The target is a DRTGG domain protein from Desulfococcus: MKISRIQELLEARYLTGEAFQDRSIWSACGGELVAEILKSADKDCVLLTGLTTSEVVRLGIIAEVGCIVFVRGRRVDRGVIDAAAECRLPLLSTSLPLFVACGQLYMDGLRGFAESW

The starting antibody Fv, numbered sequentially along each chain (prefixed H: and L:, with target residues unprefixed), is: VH: QVQLLESGGKLVKPGGSLRLSCAASGFTSSKYALIWIRQAPGKGLEWISYIGSRRDGKIYADSLMGRFTISRDNAKNSLYLQMNSLRTEDTAVYYCARLERTRTPDISKPLIIDHWGQGTLVTVSS VL: DIVMTQSPLSLPVTPGEPASISCRSSQSYDYDDLYNNPEWYLQKPGQSPQLLIYLVSNRFSGVPDRFSGSGSGTDFTLKISRVEAEDAGVYYCMQVYLGIMTFGGGTKVEIK

A model of the two together, with the target as the first chain:
């Protein structure tokens, strides 16, 4: 699934990284707890979260996620956006709640990495 | 055999700039995250920066205050550290190192420093 | 943000005797003990550091079984059951959190 398809399904807007809209996403991870996200996130996943702190960007960098989608239209500080842009990590924002956003992607065929075990 | 070789350390005046290089061999560097660590004379180890294997994800120690930039050239199997606005407290041996994720029974993915370079000395002095 | 405190700072040891090094983290993160689990590194005189222990107690490849790690929460220990001359150097604990690495101040082990 391309980031551009994720953007369309979630009616999301790019905070940064629109140039990478053709990047392929192979799995999804939704979560609000850093420790649980770190266990579940995998390379080239979409991370859906309500967490908007700089820790989320560092998490995305370490896990090598494909992009991050911030849910519920939460405000994201310029510093967080700039850090992700420097690292070529796309950030998107959707007004959808976490469960609904995850559900939209799941219904379009995306699965969690840990669901294979 | 995995090897990391730093170069470019020299004497520089305060306020100056310097670029360090690290040549990787014996492995495909584009599969690994790489880091810089420094050690001031007679002092302990201090982590400086991290660069991810693929999308050039970068993390810096807060103490650097944006003065240093990590980069890599995967075609040349090389890691770089651009150091600007150098201060006397930046005097140290600079190591490049390789990060690996260990395989464990846990789903946790710890990062270890499994190979270190020999280091290159940067001296910042009037 | 995190401080890793090692003790003792210096540890003279007679060959064949045991040695024990403490490491304490200033914080325990609420997420999972695995994030707070330190690694141990040895820097022999004139050499670059080398990994000994990861995930509290796992020996890295090629590390002799006289090295062992233990601990939980914020308190961790490296033990050497019978110190050999080649074990001289400075021992560092290190914690990784979201790519940020924090080393302890080091413990210098000297062979008498």
């Amino acid at each position: 699934m391309k980031i551009s398809r994720i953007q369309e399904l979630l009616e999301a807007r790019y905070l940064t990284g629109e140039a990478f809209q053709d990047r392929s996403i192979w799995s999804a991870c939704g979560g609000e707890l850093v420790a649980e996200i770190l266990k579940s996130a995998d390379k080239d996943c979409v991370l859906l979260t309500g967490l908007t702190t700089s820790e989320v960007v560092r998490l995305g960098i370490i896990a090598e996620v494909g992009c991050i989608v911030f849910v519920r239209g939460r405000r994201v500080d310029r510093g967080v956006i700039d850090a992700a842009a420097e690292c070529r990590l796309p950030l998107l924002s959707t007004s959808l709640p976490l469960f609904v956003a995850c559900g939209q992607l799941y219904m379009d065929g995306l699965r969690g990495f840990a669901e294979s075990w | 055999q995995v090897q990391l070789l730093e170069s470019g350390g020299k004497l520089v005046k305060p306020g100056g700039s310097l670029r360090l290089s690290c040549a990787a061999s014996g492995f495909t560097s584009s599969k690994y995250a790489l880091i810089w660590i420094r050690q001031a004379p007679g002092k302990g180890l201090e982590w400086i920066s991290y660069i991810g294997s693929r999308r050039d994800g970068k993390i810096y120690a807060d103490s650097l205050m944006g003065r240093f930039t990590i980069s890599r050239d995967n075609a040349k199997n090389s890691l770089y550290l651009q150091m600007n606005s150098l201060r006397t407290e930046d005097t140290a041996v600079y190591y490049c190192a390789r990060l690996e994720r260990t395989r464990t029974p846990d789903i946790s993915k710890p990062l270890i420093i499994d190979h270190w370079g020999q280091g290159t000395l940067v001296t910042v002095s009037s | 943000d995190i401080v890793m405190t090692q003790s003792p700072l210096s540890l003279p040891v007679t060959p064949g005797e045991p040695a024990s090094i403490s490491c304490r983290s200033s914080q325990s993160y609420d997420y999972d003990d695995l994030y707070n689990n330190p690694e141990w590194y040895l820097q022999k005189p004139g050499q670059s550091p080398q990994l000994l222990i990861y995930l509290v107690s796992n020996r890295f490849s090629g590390v002799p079984d006289r090295f062992s790690g233990s601990g939980s929460g914020t308190d961790f220990t490296l033990k050497i059951s019978r110190v050999e001359a080649e074990d001289a150097g400075v021992y560092y604990c290190m914690q990784v959190y979201l790519g940020i690495m924090t080393f302890g101040g080091g413990t210098k082990v000297e062979i008498k």

Every structure and binding outcome described here is computed rather than measured.

The first candidate, H:Arg55Lys/H:Gly57Leu/H:Arg101Ala/L:Tyr31Thr, is expected to reduce affinity sharply. In the starting design, H:Arg55 forms a salt bridge with Asp44, H:Arg101 hydrogen-bonds to the Ile62 backbone, and L:Tyr31 rests against Ala35. The candidate cannot be placed reliably on the target, so the cause is unclear, and the starting antibody remains the working design.

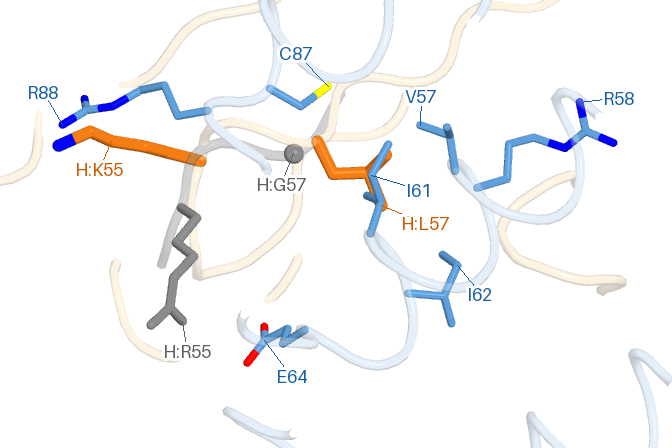
H:Arg55Lys/H:Gly57Leu is overlaid on the earlier pose near Ile61, Glu64 and Cys87, with old side chains gray, new ones orange and target residues blue. Each close-up shows one of several predicted models, with close polar atoms joined by dashes; only those that persist from model to model count as bonds in the text.

Lower affinity is predicted for H:Tyr50Phe/H:Ser53Leu/H:Arg55Phe, all in CDR-H2. H:Phe50 preserves the packing against Ile61 and Ile62, but H:Leu53 gives up hydrogen bonding to Glu64. H:Phe55 reaches Arg88 yet has no charge to pair with Asp44, a plausible cost.

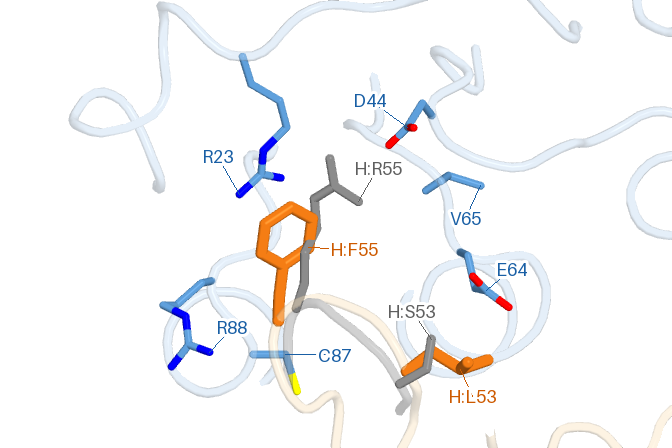
H:Arg55Phe/H:Ser53Leu is shown with Arg23, Asp44, Glu64 and Arg88.

H:Ile107Val/L:Tyr97Phe/L:Leu98Tyr/L:Ile100Leu is expected to reduce affinity. In CDR-L3, L:Tyr98 and L:Leu100 maintain their predecessors' packing, whereas L:Phe97, lacking a hydroxyl, loses its hold on Glu55. That missing polar contact may explain the decline, although L:Tyr31 also leaves Ala35.

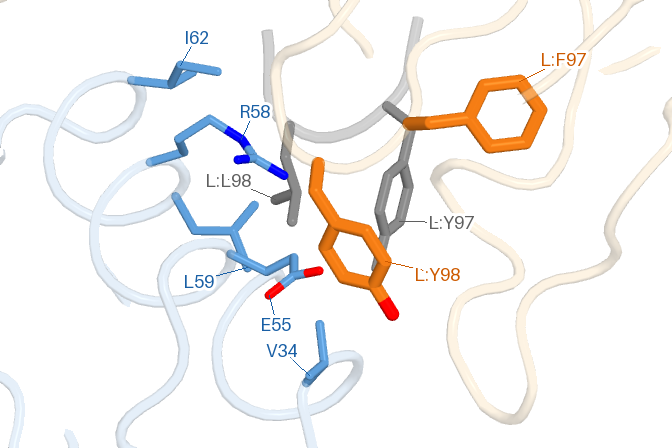
L:Leu98Tyr/L:Tyr97Phe appears beside Val34, Glu55, Arg58 and Leu59.

With H:Arg55Asn/L:Tyr31Ile, predicted affinity falls. The neutral asparagine bonds to the Val65 backbone and meets Leu89, while L:Ile31 makes no lasting contact. The new interactions apparently do not repay the loss of the Asp44 salt bridge and the Ala35 packing.

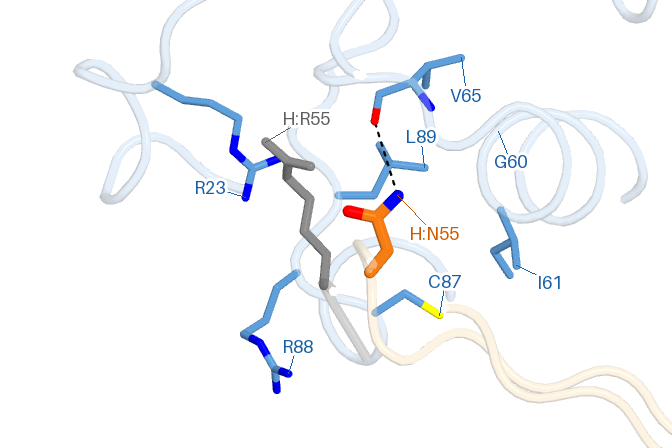
H:Arg55Asn is drawn among Arg23, Val65 and Leu89.

H:Tyr50Glu/H:Gly57Pro is expected to reduce affinity greatly. No dependable model of the complex emerges, so explanations are tentative: glutamate puts a charge where a ring covered hydrophobic Ile61 and Ile62, and proline may distort CDR-H2.

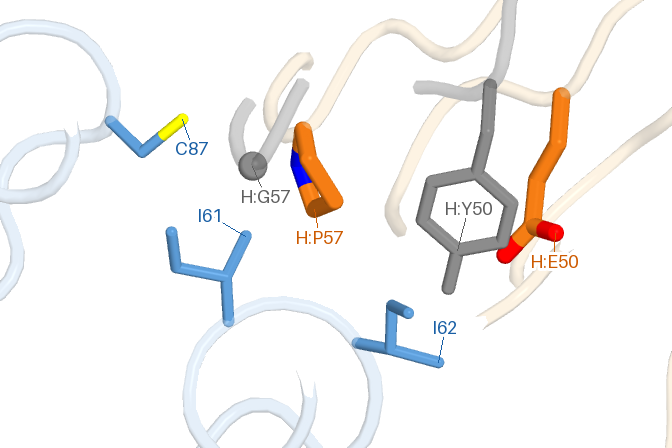
H:Gly57Pro/H:Tyr50Glu is shown near Ile61, Ile62 and Cys87.

H:Ser53Gly/H:Asp56Gly/H:Ile107Gly/L:Leu34Asp is expected to enhance affinity and becomes the working design. The contacts do not explain why. H:Gly53 surrenders serine's hydrogen bonding to Glu64, H:Gly107 only grazes Lys39, and neither H:Gly56 nor L:Asp34 engages the target consistently. Glycine permits unusual backbone angles and might let the loops settle, but no single replacement can be credited.

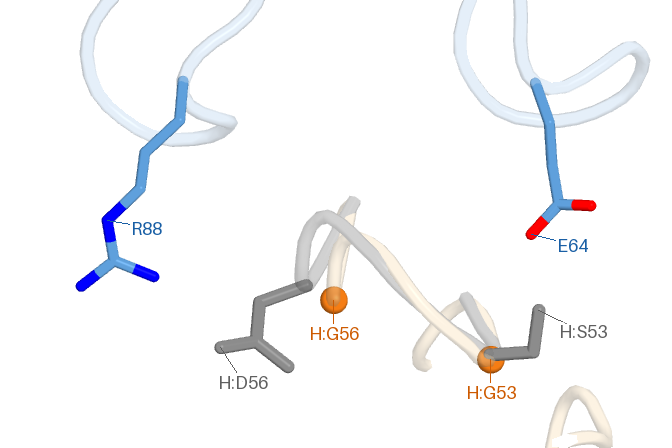
H:Ser53Gly/H:Asp56Gly appears with Glu64 and Arg88.

For H:Arg55Asp/H:Lys109Ile/L:Ile100Asp, the prediction is lower affinity than the new working design. H:Asp55 pairs with Arg23 and L:Asp100 with Arg58, but these salt bridges displace the Asp44 pairing and the nonpolar packing against Arg58. H:Ile109 also forfeits lysine's hydrogen bond to the Ala41 backbone. Complementary charges, it seems, can be worth less than what they replace.

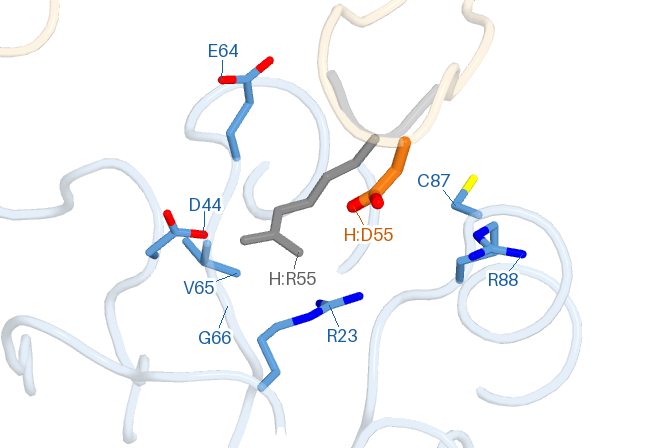
H:Arg55Asp is shown with Arg23, Asp44 and Glu64.

H:Tyr50Gly/H:Arg101Ser/H:Arg103Leu/L:Leu98Gln brings a large drop in expected affinity. Its binding geometry is too uncertain to interpret. Plausibly, removing the ring over Ile61 and Ile62 while swapping the leucine beside Val34, Leu38 and Leu59 for a polar amide strips away too much hydrophobic surface.

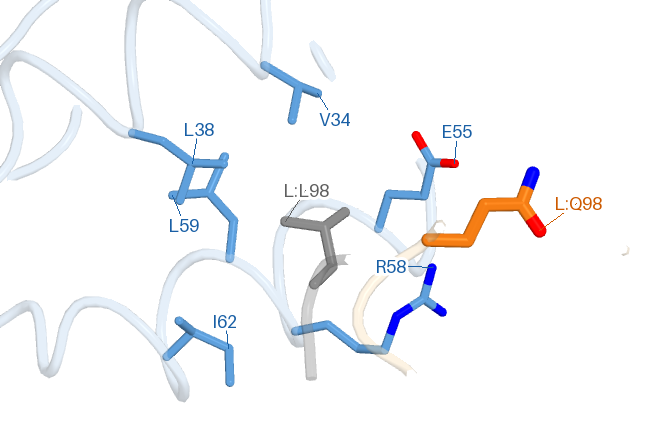
L:Leu98Gln is overlaid on the earlier pose among Val34, Leu38, Glu55, Arg58 and Leu59.

The candidate H:Arg54Ile/H:Arg55Tyr/H:Gly107Arg/L:Tyr97Phe is expected to reduce affinity. Both replaced arginines formed salt bridges with Asp44. H:Tyr55 offers it a hydrogen bond and lies along Glu64, Val65 and Gly66, but supplies no charge. L:Phe97 again drops the bond to Glu55, so poorer partners for these acidic residues are a likely cause.

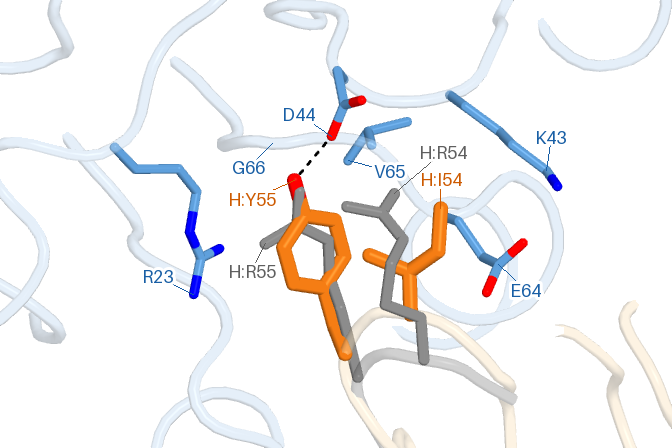
H:Arg55Tyr/H:Arg54Ile is drawn with Arg23, Lys43, Asp44 and Glu64.

Expected affinity rises with H:Gly52Ser/L:Tyr97Arg, and both replacements join the working design. L:Arg97 turns the hydrogen bond with Glu55 into a salt bridge, while H:Ser52 merely brushes Ile61. Elsewhere, H:Arg101 gains a bond to the Leu38 backbone, and H:Arg54 no longer crowds the similarly charged Lys43. The new charge pair is an appealing explanation, though it is not tested alone.

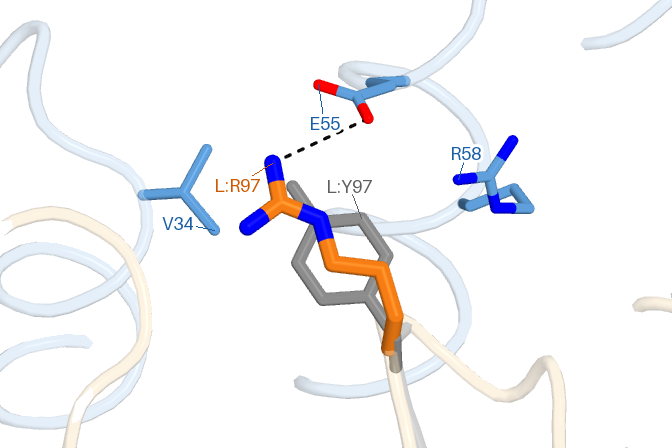
L:Tyr97Arg appears beside Val34, Glu55 and Arg58.

H:Tyr50Leu/L:Asn36Thr/L:Arg97Asn/L:Leu98His is predicted to reduce affinity substantially. H:Leu50 still covers Ile62 but no longer Ile61, and the short, neutral L:Asn97 loses Glu55. L:His98 retains the backbone hydrogen bond to Arg58 without packing against that residue. Thinner packing and the broken salt bridge probably add up.

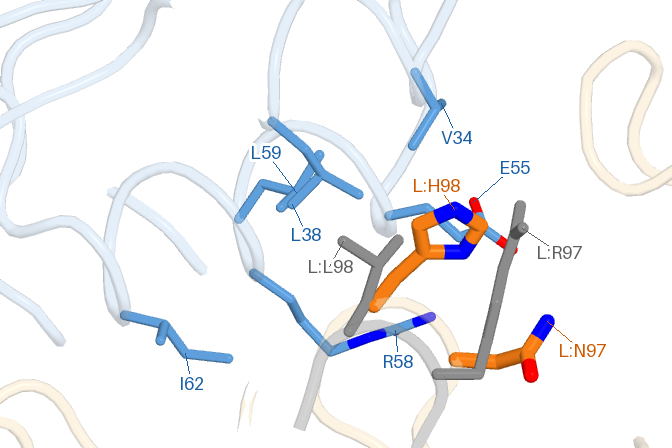
L:Leu98His/L:Arg97Asn is shown among Val34, Glu55, Arg58 and Leu59.

H:Thr104Glu/L:Ile100Leu leaves expected affinity essentially unchanged and is not adopted. Neither side chain at H:104 holds the target, and L:Leu100 leans on Arg58 as isoleucine did, consistent with their similar size and chemistry. Contacts gained elsewhere, with Ala35, Lys39 and Ala63, bring no evident benefit.

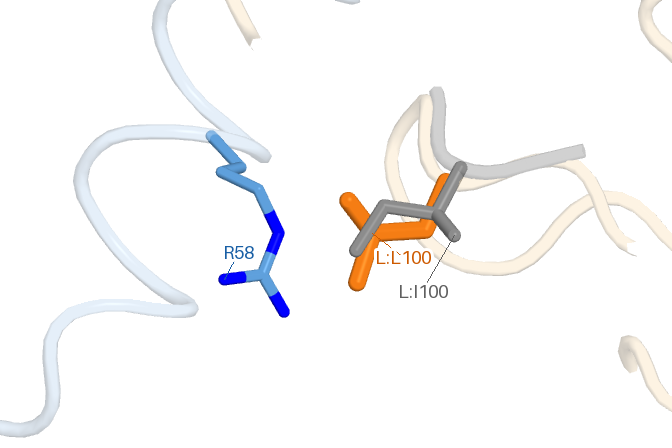
L:Ile100Leu is drawn next to Arg58.

H:Arg54Leu/H:Lys58Thr/L:Leu98Val is expected to enhance affinity and is carried forward. H:Leu54 keeps the backbone hydrogen bond to Glu64 and leaves Asp44 to H:Arg55, while H:Thr58 stays peripheral. The smaller L:Val98 releases Val34 but still fits against Glu55, Arg58 and Leu59. H:Ser52 now meets Glu64 and L:Tyr35 meets Ala35, suggesting a better overall fit that cannot be assigned to one replacement.

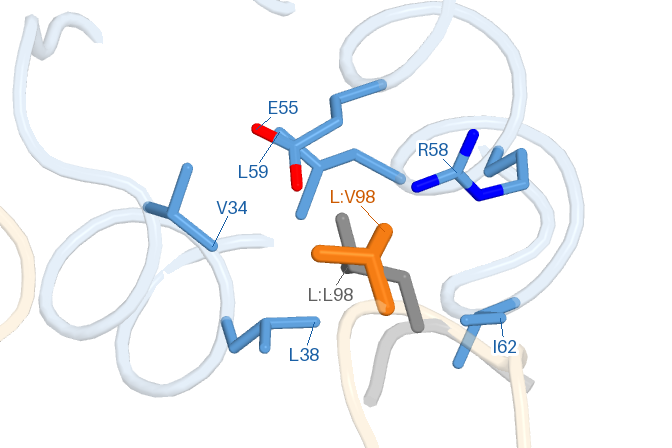
L:Leu98Val appears with Val34, Glu55, Arg58 and Leu59.

With H:Arg101Gly/H:Leu111Ile/L:Tyr35His/L:Gly99Ala, predicted affinity stays about level, and the working design stands. H:Gly101 loses arginine's contacts with Leu38 and Ile62, and H:Ile111 only skims Ile62. These CDR-H3 losses may be offset as L:His35 shifts onto Leu38 and H:Arg103 bonds to the Lys39 backbone.

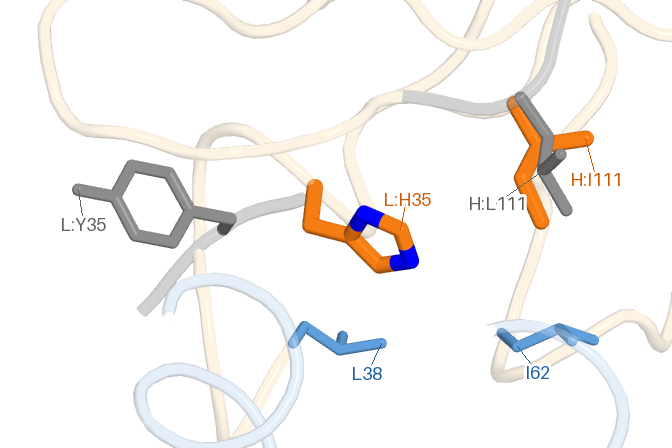
L:Tyr35His/H:Leu111Ile is shown near Leu38 and Ile62, with the old binder overlaid on the new pose.

The best design therefore combines H:Gly52Ser/H:Ser53Gly/H:Arg54Leu/H:Asp56Gly/H:Lys58Thr/H:Ile107Gly with L:Leu34Asp/L:Tyr97Arg/L:Leu98Val. Its interface is modelled with confidence, and its expected affinity is far above that of the starting antibody.

Its sequence is: VH: QVQLLESGGKLVKPGGSLRLSCAASGFTSSKYALIWIRQAPGKGLEWISYISGLRGGTIYADSLMGRFTISRDNAKNSLYLQMNSLRTEDTAVYYCARLERTRTPDGSKPLIIDHWGQGTLVTVSS VL: DIVMTQSPLSLPVTPGEPASISCRSSQSYDYDDDYNNPEWYLQKPGQSPQLLIYLVSNRFSGVPDRFSGSGSGTDFTLKISRVEAEDAGVYYCMQVRVGIMTFGGGTKVEIK

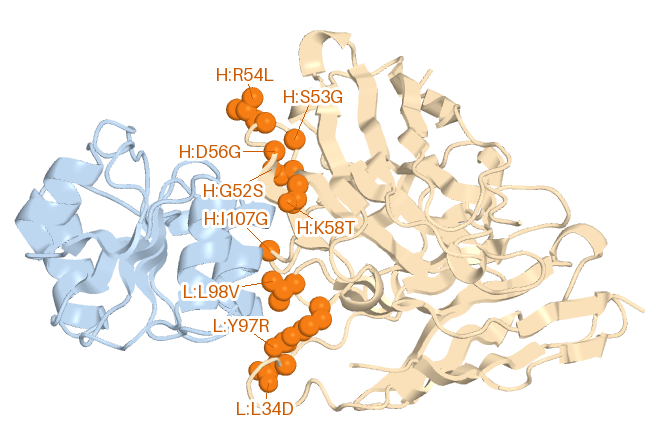
The final complex shows the target in pale blue, the binder in pale orange and the changed side chains as orange spheres.

Against this target, the predictions favor nonpolar cover for the helix bearing Arg58, Leu59, Ile61 and Ile62. That means an aromatic ring at H:50, supported by H:Ile59, a compact aliphatic residue such as valine at L:98, and isoleucine or leucine at L:100. Around this core, they favor arginine at H:55 for Asp44 and at L:97 for Glu55, with backbone hydrogen bonds from H:54 to Glu64 and from L:98 to Arg58. Glycine is accommodated at H:53, H:56 and H:107, and arginine appears dispensable at H:54 and H:101.

The predictions disfavor replacing H:Arg55, removing the ring at H:50, leaving Glu55 without a polar partner, and putting polar side chains at L:98 or L:100. Because every candidate combines replacements, each of these preferences remains an inference.